The target is a gammaproteobacterial protein containing an HPt (histidine phosphotransfer) domain, and the sequence used here may cover only one domain of it.

Target sequence: MTNHVDRFQQALTVLAGHGHIKQRLIKAYEDHLDDIDEDELPIAMKQAYADLRQSMHQVTPLNGETPVCASVRKMSPEDACECASHVVVIFGELSRLRDDLAAGLPRSDDDPARVPPFLIKSV

The site is mostly helical. One stretch runs from Ile43 to Ser55 and another from Glu78 to Arg96, with a loop from Asp110 to Arg114 also contributing. Its surface mixes nonpolar residues, such as Ala44, Met45, Ala48 and Val89, with acidic ones, such as Asp51, Glu82 and Glu93.

The binder is a 115-residue nanobody, numbered sequentially along the chain without an antibody numbering scheme.

Starting design: QVQLVESGGALVQPGGSLRLSCAASGFTSRIFSDRWYRQAPGKEREWVAGMRLSGGATSYEDSVKGRFTISRDDARNTVYLQMNSLKPEDTAVYYCNVFSVRLYWGQGTQVTVSS

Here is the predicted structure of the unmutated complex.
């Protein structure tokens, strides 16, 4: 069974490293996130990942570069930071969901950020 | 504390229009995008529309493209879903979702399209 929380954690380790934000984003995404099947993500995270994937593949590569490299090269700094923030948010939500399922306990209904259990796709 | 309040759900006839609103308050962190989801009876919640705050780019699920329009009033911190040419299959509870440091959800507003 694939554990996507670990993939996002690995990507975050790269993003927390040194170097230029665009270089870190390219490496984090290509090494850890590019091959995720979005249908394996909970439905609340699926669109967040789809948005990230679209941003990372929107530019046609030149001279043997990857689509991710081409796309990040064309990003504004603000767009690159937004892509990195998607990784943070998806990791946080997947980590909380995995902890809740492992414990067998529903989260409190007074947490407006909580994804209700009926939003979680059965596997 | 973050609060999302949806409104505008109603009973309408096929071919009619509705405008849904989602008023947001209590955000102290950057908001990256606003989204609408819906859940029909007996079905899983599905994504309908989204808008990135940076650049204002919008996207739509295929079955609503050309009929629904997402928009935002920054002064009121409110996101809208304009729904035109409504069909019975659009009947669902519609949920506002805000992508920030976490995903935040509203409680939903019921849209019913029926003769």
């Amino acid at each position: 069974m694939t554990n996507h929380v670990d993939r996002f954690q690995q990507a975050l380790t790269v993003l927390a490293g040194h170097g230029h934000i665009k270089q870190r984003l390219i490496k984090a995404y290509e090494d850890h996130l590019d091959d995720i099947d979005e249908d394996e993500l909970p439905i609340a995270m699926k669109q967040a990942y789809a948005d990230l994937r679209q941003s990372m593949h929107q530019v046609t590569p030149l001279n043997g570069e990857t689509p991710v490299c081409a796309s990040v090269r064309k990003m504004s700094p603000e767009d690159a930071c937004e892509c990195a923030s998607h990784v943070v948010v998806i990791f946080g939500e997947l980590s909380r969901l995995r902890d809740d399922l492992a414990a067998g306990l529903p989260r409190s209904d007074d947490d407006p950020a909580r994804v209700p259990p009926f939003l979680i796709k059965s596997v | 504390q973050v609060q999302l309040v949806e409104s505008g759900g109603a009973l309408v006839q096929p071919g009619g229009s509705l405008r849904l609103s989602c008023a947001a308050s209590g955000f102290t962190s950057r908001i990256f995008s606003d989204r609408w989801y819906r859940q029909a009876p007996g079905k899983e919640r599905e994504w309908v529309a989204g808008m990135r705050l940076s650049g204002g780019a919008t996207s739509y699920e295929d079955s609503v493209k050309g009929r629904f329009t997402i928009s935002r009033d920054d002064a009121r911190n409110t996101v809208y879903l304009q729904m035109n040419s409504l069909k019975p299959e659009d009947t669902a509870v519609y949920y506002c979702n805000v992508f920030s440091v976490r995903l935040y959800w509203g409680q939903g507003t019921q849209v019913t399209v029926s003769s």

All structures and binding effects described here come from prediction, and none has been measured. Each variant is built on the template, meaning the best design up to that point, and is compared with it.

When you put Phe99 to Trp into the binder, predicted affinity for the target falls sharply. In the starting design, this CDR3 phenylalanine rests against the target's Ala48, His86 and Val89, bridging the two helical stretches. With tryptophan, the binder cannot be placed on the target with confidence, so there are no new contacts to read. The double ring is probably too large for the space.

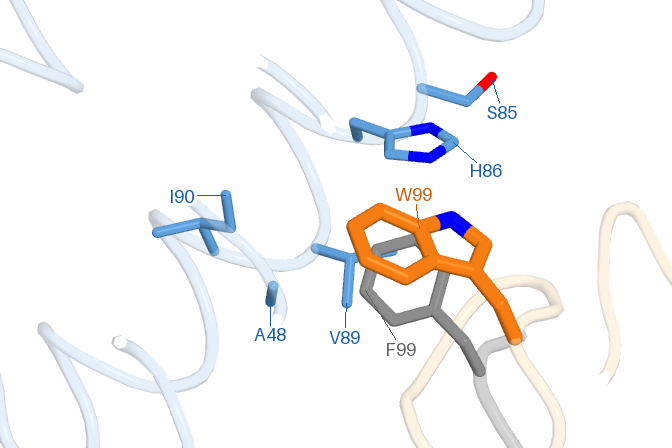
Phe99 to Trp is shown near target residues Ala48, His86 and Val89, with the old side chain in gray, the new one in orange and the target's residues in blue. The close-ups each come from a single predicted structure, whose polar contacts are dashed; only those that persist from model to model count as bonds in the text.

Carrying Arg102 to Leu, the binder forms a predicted interaction that is much weaker than the template's. Arg102, also in CDR3, makes a salt bridge with the target's Glu93, although it lies near the positively charged Arg96 too. Leucine removes both the attraction and the repulsion, and no reliable complex emerges. The salt bridge appears to be worth more than the repulsion costs.

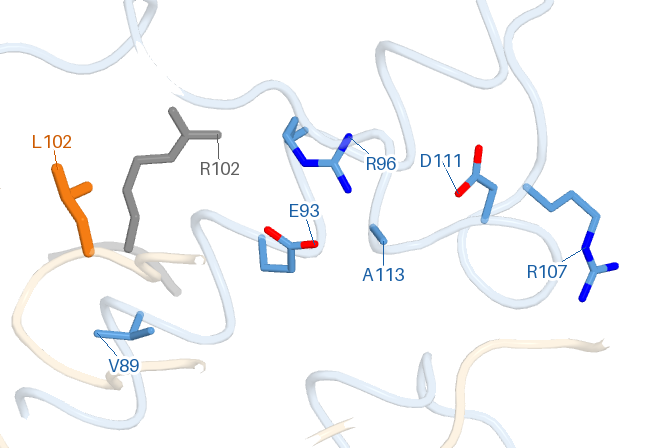
Arg102 to Leu is shown with target residues Val89, Glu93 and Arg96.

In models of the complex, the Phe99 to Tyr variant binds far less favorably than the template. Tyrosine adds just a hydroxyl to the ring that meets the target's Ala48, His86 and Val89, yet the binding geometry becomes uncertain. Together with the tryptophan result, this suggests little room beyond the phenyl ring, and perhaps no partner for a hydroxyl at that depth.

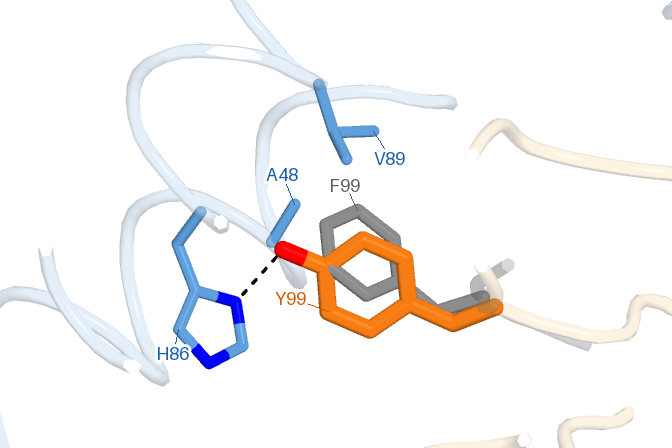
Phe99 to Tyr is shown with target residues Ala48, His86 and Val89.

It would seem that Leu103 to Lys leaves predicted affinity much lower. This CDR3 leucine lies against the target's Ala44, Met45 and Glu93, and its backbone hydrogen-bonds to Glu93. Lysine could in principle pair with that glutamate, but the variant has no dependable placement. The likely problem is that a charge is costly to bury beside alanine and methionine.

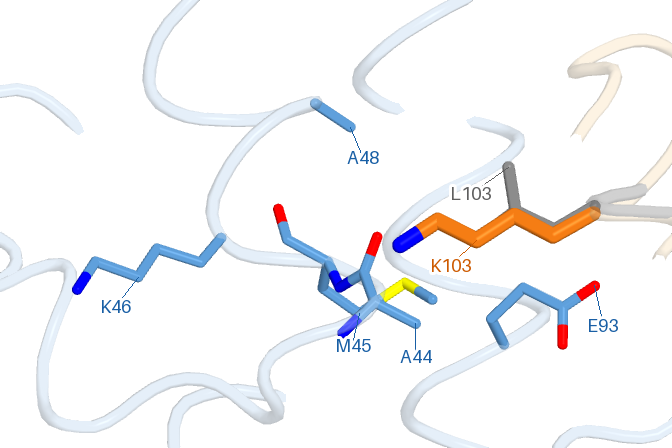
Leu103 to Lys is laid onto the earlier design's pose, near target residues Ala44, Met45 and Glu93.

For Phe99 to Thr, predicted binding is about steady. The smaller threonine keeps contact with the target's His86 and Val89 but no longer reaches Ala48, while the binder's Ser54, in CDR2, gains a hydrogen bond to the target's Asp79. Position 99 therefore seems not to need an aromatic ring, and to tolerate shrinking better than growing. The template keeps Phe99.

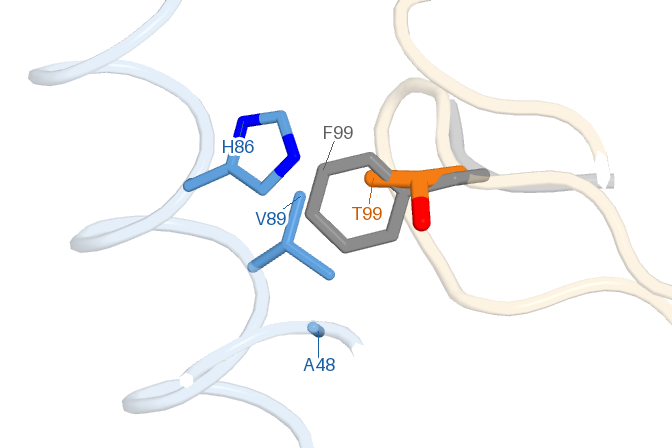
Phe99 to Thr is shown with target residues Ala48, His86 and Val89.

Against the target, the Phe32 to Val form is predicted to perform worse than the template. Phe32, in CDR1, covers the target's Glu82 and Ser85. With valine, the models do not settle on a trustworthy arrangement. A short side chain that branches close to the backbone may simply fail to reach the helix.

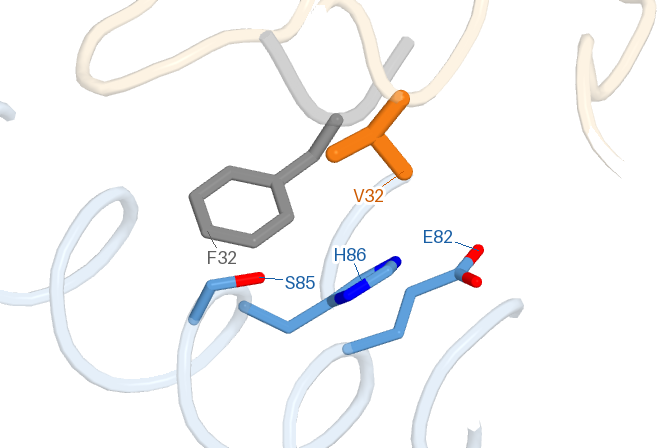
Phe32 to Val is shown with target residues Glu82, Ser85 and His86.

When you put Tyr104 to Asp into the binder, modelled affinity drops steeply. This CDR3 tyrosine has no lasting contact with the target, and the aspartate variant gives no credible complex, so contacts do not explain the loss. The ring may support the shape of CDR3, or an added negative charge may be unwelcome near an acidic site.

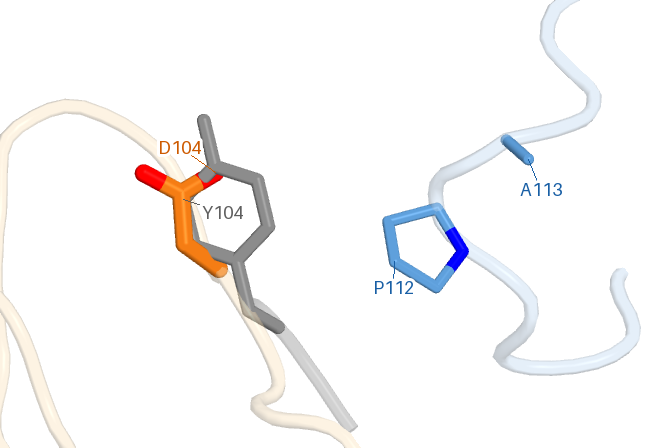
Tyr104 to Asp is shown with target residues Pro112 and Ala113.

Carrying Ser100 to Arg, the binder is expected to interact far more weakly than the template does. Ser100, in CDR3, only grazes the target's Val89, and with arginine the binder's position is unresolved. A long, charged side chain may crowd the interface or disturb the loop. An acidic target evidently does not reward positive charge at every position.

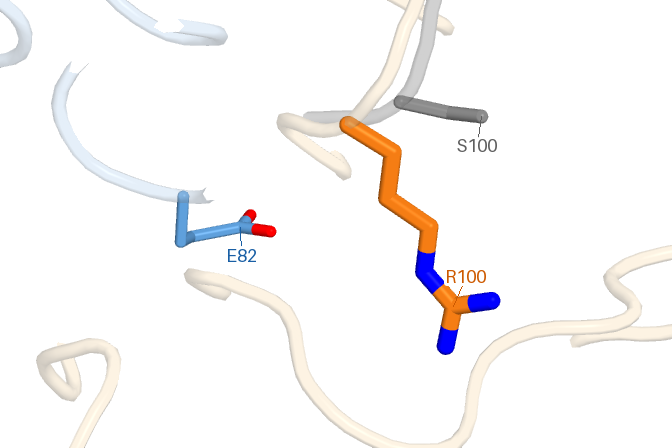
Ser100 to Arg is shown with target residue Glu82.

In the computed complex, the Leu103 to Ile variant binds more favorably than the template. Isoleucine keeps all of leucine's contacts with the target's Ala44, Met45 and Glu93, including the backbone hydrogen bond. The bond from binder Ser54 to target Asp79 also appears, though it brought no net gain in the Thr99 variant. The contacts thus say little about the improvement, but isoleucine's earlier branch may fit the patch better or steady the backbone. Ile103 joins the template.

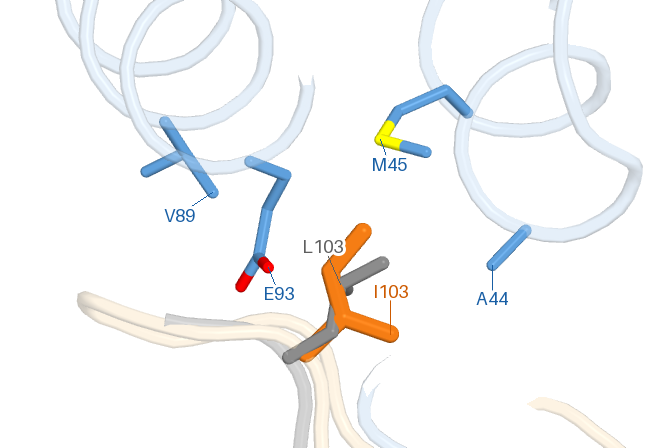
Leu103 to Ile is shown with target residues Ala44, Met45, Val89 and Glu93.

Phe32 to Tyr seems to leave predicted affinity about where it was. In the current template, Phe32 touches the target's Glu82, Ser85 and His86. Tyrosine keeps the first two and adds a hydrogen bond to Ser85. The binder also moves, gaining a salt bridge from its Arg30 to the target's Glu78 and losing the bond from its Ser54 to Asp79. These changes appear to cancel, and Phe32 stays.

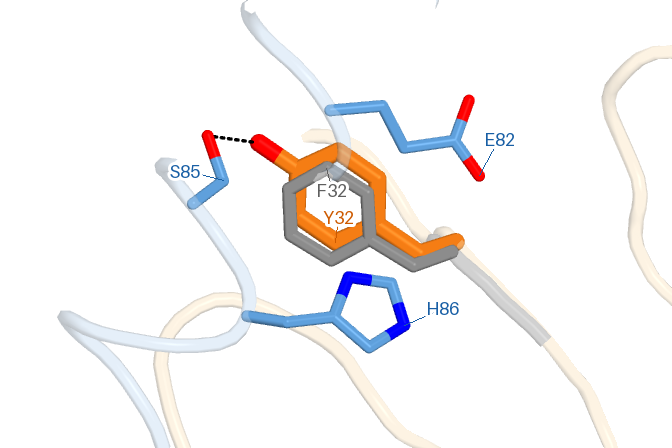
Phe32 to Tyr is shown with target residues Glu82, Ser85 and His86.

For Phe99 to Met, computed binding is stronger. Methionine holds the target's His86 and Val89 while giving up Ala48, and the binder's Ile103 now reaches Val89 as well. The gain comes even though the target's Glu82 loses a salt bridge with binder Arg30 and its contact with binder Phe32. A flexible, nonpolar chain plausibly adapts to a space too tight for the larger rings, and fills it better than threonine does. Met99 is carried forward with Ile103.

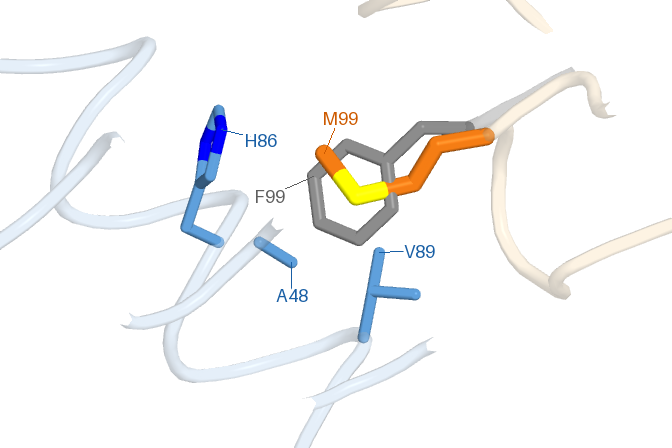
Phe99 to Met is shown with target residues Ala48, His86 and Val89.

Against the target, the Arg102 to Met form does worse than the template in prediction. Arg102 here pairs with the target's Glu93 and also lies along Arg96, despite their shared charge. Methionine only brushes Val89, Glu93 and Arg96, and the binder sits differently. A long side chain without the charge does not seem to be enough.

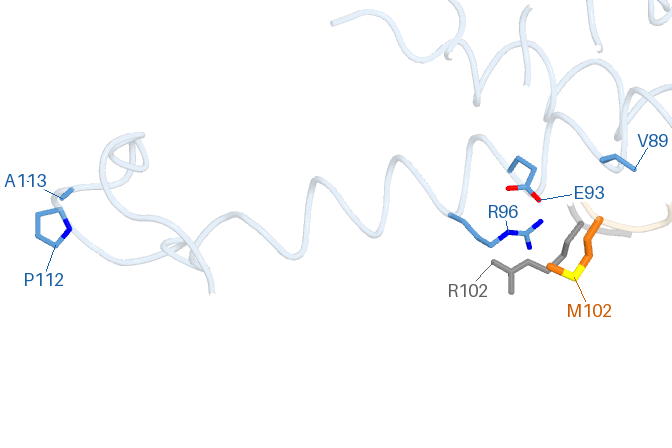
Arg102 to Met is shown with target residues Val89, Glu93 and Arg96.

When you put Ser100 to Asn and Arg102 to Asn into the binder together, predicted affinity falls a long way. The pair enlarges the residue that skims the target's Val89 and removes the charge that pairs with Glu93. No convincing complex is found, and this variant alone cannot divide the loss between the two substitutions.

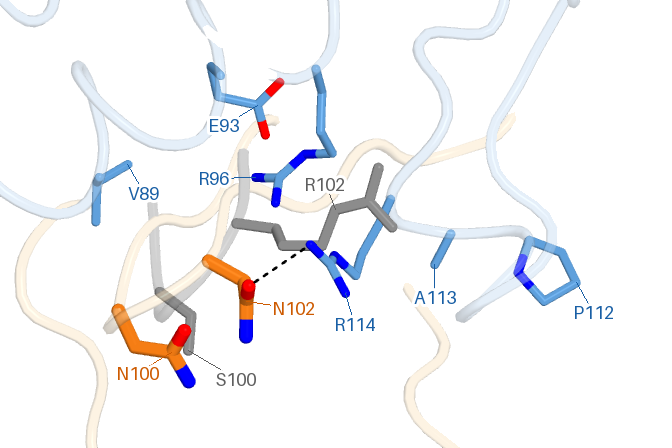
Ser100 to Asn and Arg102 to Asn are shown with target residues Val89, Glu93 and Arg96.

Carrying Arg102 to Asn alone, the binder forms a weaker modelled interaction than the template. Asparagine hydrogen-bonds to the target's Arg96, but the salt bridge to Glu93 is gone and the binder is displaced. As with leucine and methionine, relieving the repulsion apparently fails to repay the lost ion pair. The loss is milder than in the double variant, which suggests that Asn100 adds a penalty of its own.

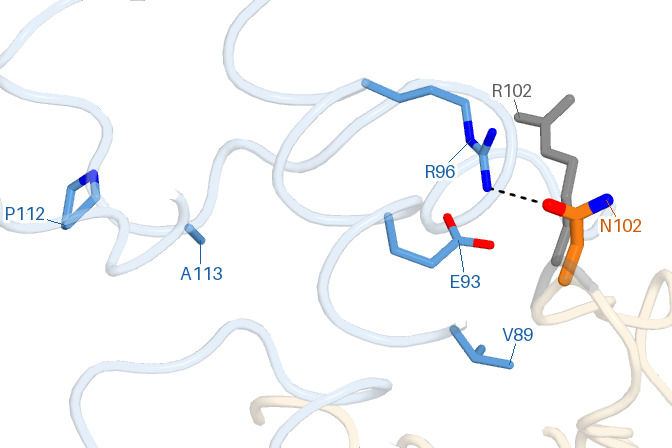
Arg102 to Asn is shown with target residues Val89, Glu93 and Arg96.

In models of the complex, the variant with Phe32 to Leu and Ser54 to Leu binds more favorably than the template. Phe32 by now touches only the target's Ser85, whereas Leu32 meets Glu82, Ser85 and His86. Ser54 hydrogen-bonds to the target's Asp79 and, through backbone, to Glu82; Leu54 trades those bonds for contact with Glu78, Asp79 and Glu82. Acidic side chains have carbon stems that a leucine can lie against, so broader packing may explain the gain. Neither substitution is tested alone, so the credit belongs to the pair, and both enter the template.

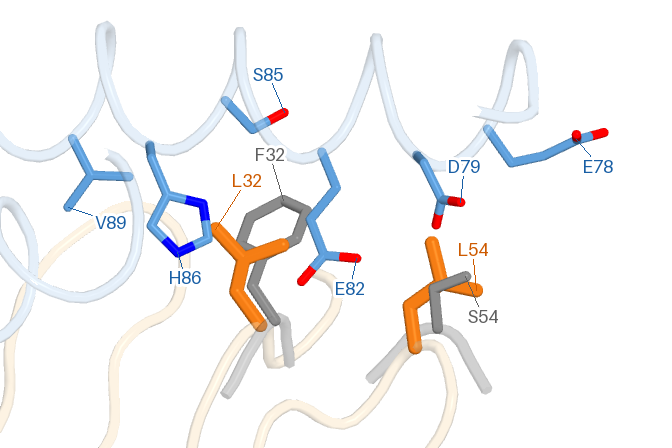
Phe32 to Leu and Ser54 to Leu are shown with target residues Glu78, Asp79, Glu82, Ser85 and His86.

It would seem that Arg35 to Thr lowers predicted affinity. Arg35, in CDR1, runs across the target's Gln47 and Ala48 and forms a salt bridge with Asp51. Threonine makes no consistent contact, and the binder changes position. Arginine's length and charge together probably anchor it to this helix.

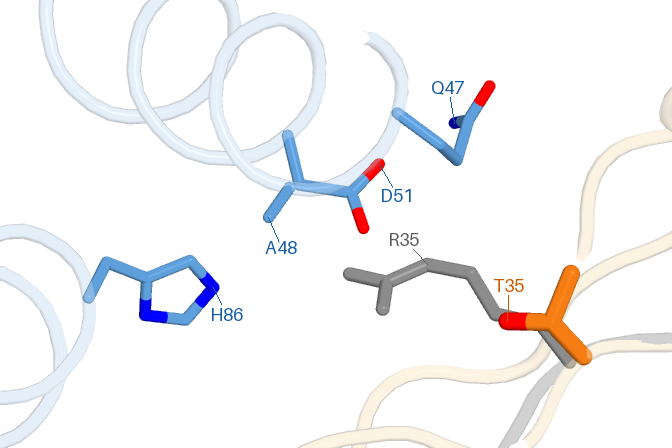
Arg35 to Thr is shown with target residues Gln47, Ala48 and Asp51.

For Leu32 to Glu, expected binding is lower. Leucine's packing against the target's Glu82, Ser85 and His86 gives way to a negative charge next to Glu82, and the binder's Leu54 loses touch with the target's Asp79. Repulsion and lost packing are both likely contributors.

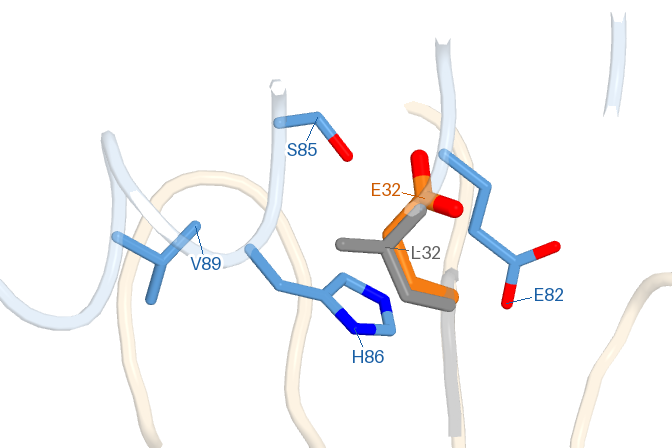
Leu32 to Glu is shown with target residues Glu82, Ser85 and His86.

Against the target, the form with Arg102 to Lys and Ile103 to Lys is predicted to perform far worse than the template. The first substitution keeps a positive charge for the target's Glu93. The second puts a charge where isoleucine meets Ala44, Met45, Val89 and Glu93. The binder can no longer be positioned reliably. Lysine at 103 was very damaging on its own earlier and could account for this, so whether lysine can serve at 102 remains open.

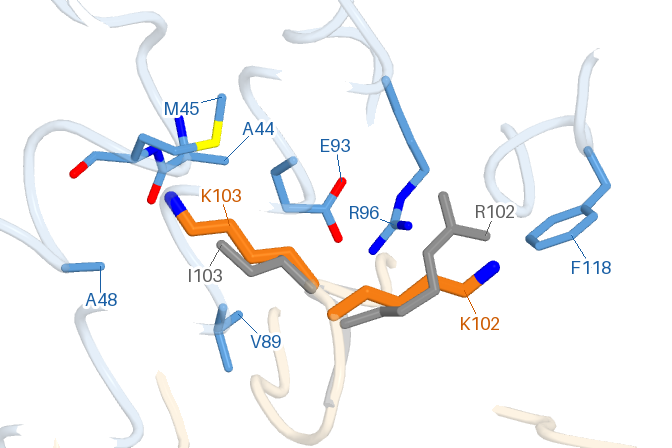
Arg102 to Lys and Ile103 to Lys are laid onto the earlier design's pose, near target residues Ala44, Met45, Val89, Glu93 and Arg96.

When you put Tyr104 to Phe into the binder, predicted affinity holds roughly level. Neither ring makes a persistent contact with the target. The hydroxyl looks dispensable, and the contrast with aspartate suggests that what matters is the ring or the absence of negative charge. The template keeps Tyr104.

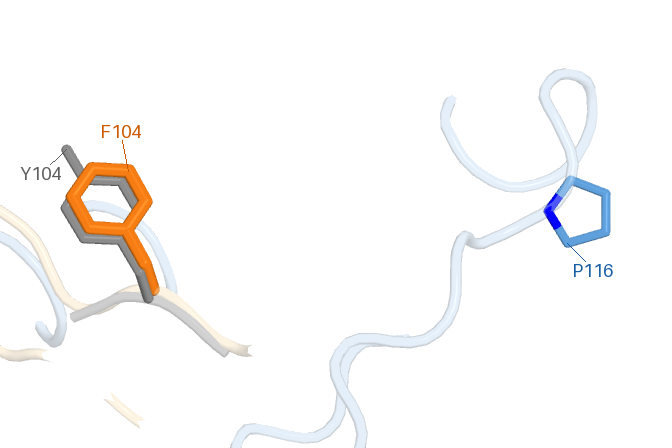
Tyr104 to Phe is shown with target residue Pro116.

The best design overall combines Phe32 to Leu, Ser54 to Leu, Phe99 to Met and Leu103 to Ile. It is predicted to bind far better than the starting design, and its interface is modelled with confidence.

Final design: QVQLVESGGALVQPGGSLRLSCAASGFTSRILSDRWYRQAPGKEREWVAGMRLLGGATSYEDSVKGRFTISRDDARNTVYLQMNSLKPEDTAVYYCNVMSVRIYWGQGTQVTVSS

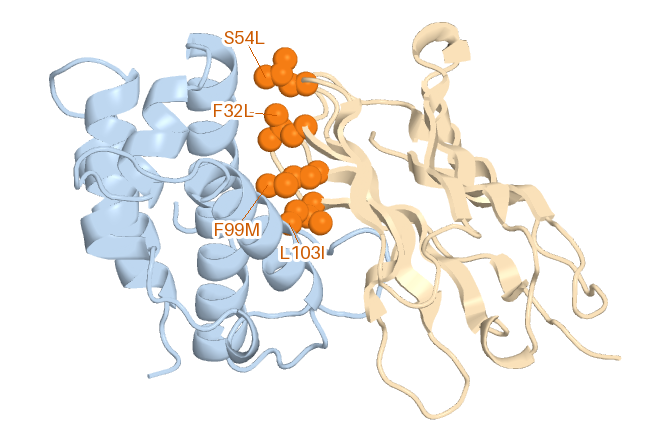
The whole final complex is shown with the target in pale blue, the binder in pale orange and the side chains that differ from the start as orange spheres.

For this target, the predictions favor medium-sized aliphatic side chains backed by well-placed arginines. In CDR3, methionine suits binder position 99, where in the final design it meets the target's Ala48, His86 and Val89. Isoleucine suits position 103, over Ala44, Met45, Val89 and Glu93. Leucines at 32 and 54, supported as a pair, cover the target's surface from Glu78 to His86. The binder's Arg35 and Arg102 are worth keeping for their salt bridges to Asp51 and Glu93, even with the target's Arg96 close by. Binder residues Tyr37, Arg45, Trp47, Arg52 and Trp105 also contact the target, but their importance is untested.

The predictions disfavor rings larger than phenylalanine at binder position 99, lysine at 103, valine or glutamate at 32, and neutral replacements for Arg35 or Arg102. They also favor leaving position 100 small and position 104 aromatic, although neither makes much contact with the target.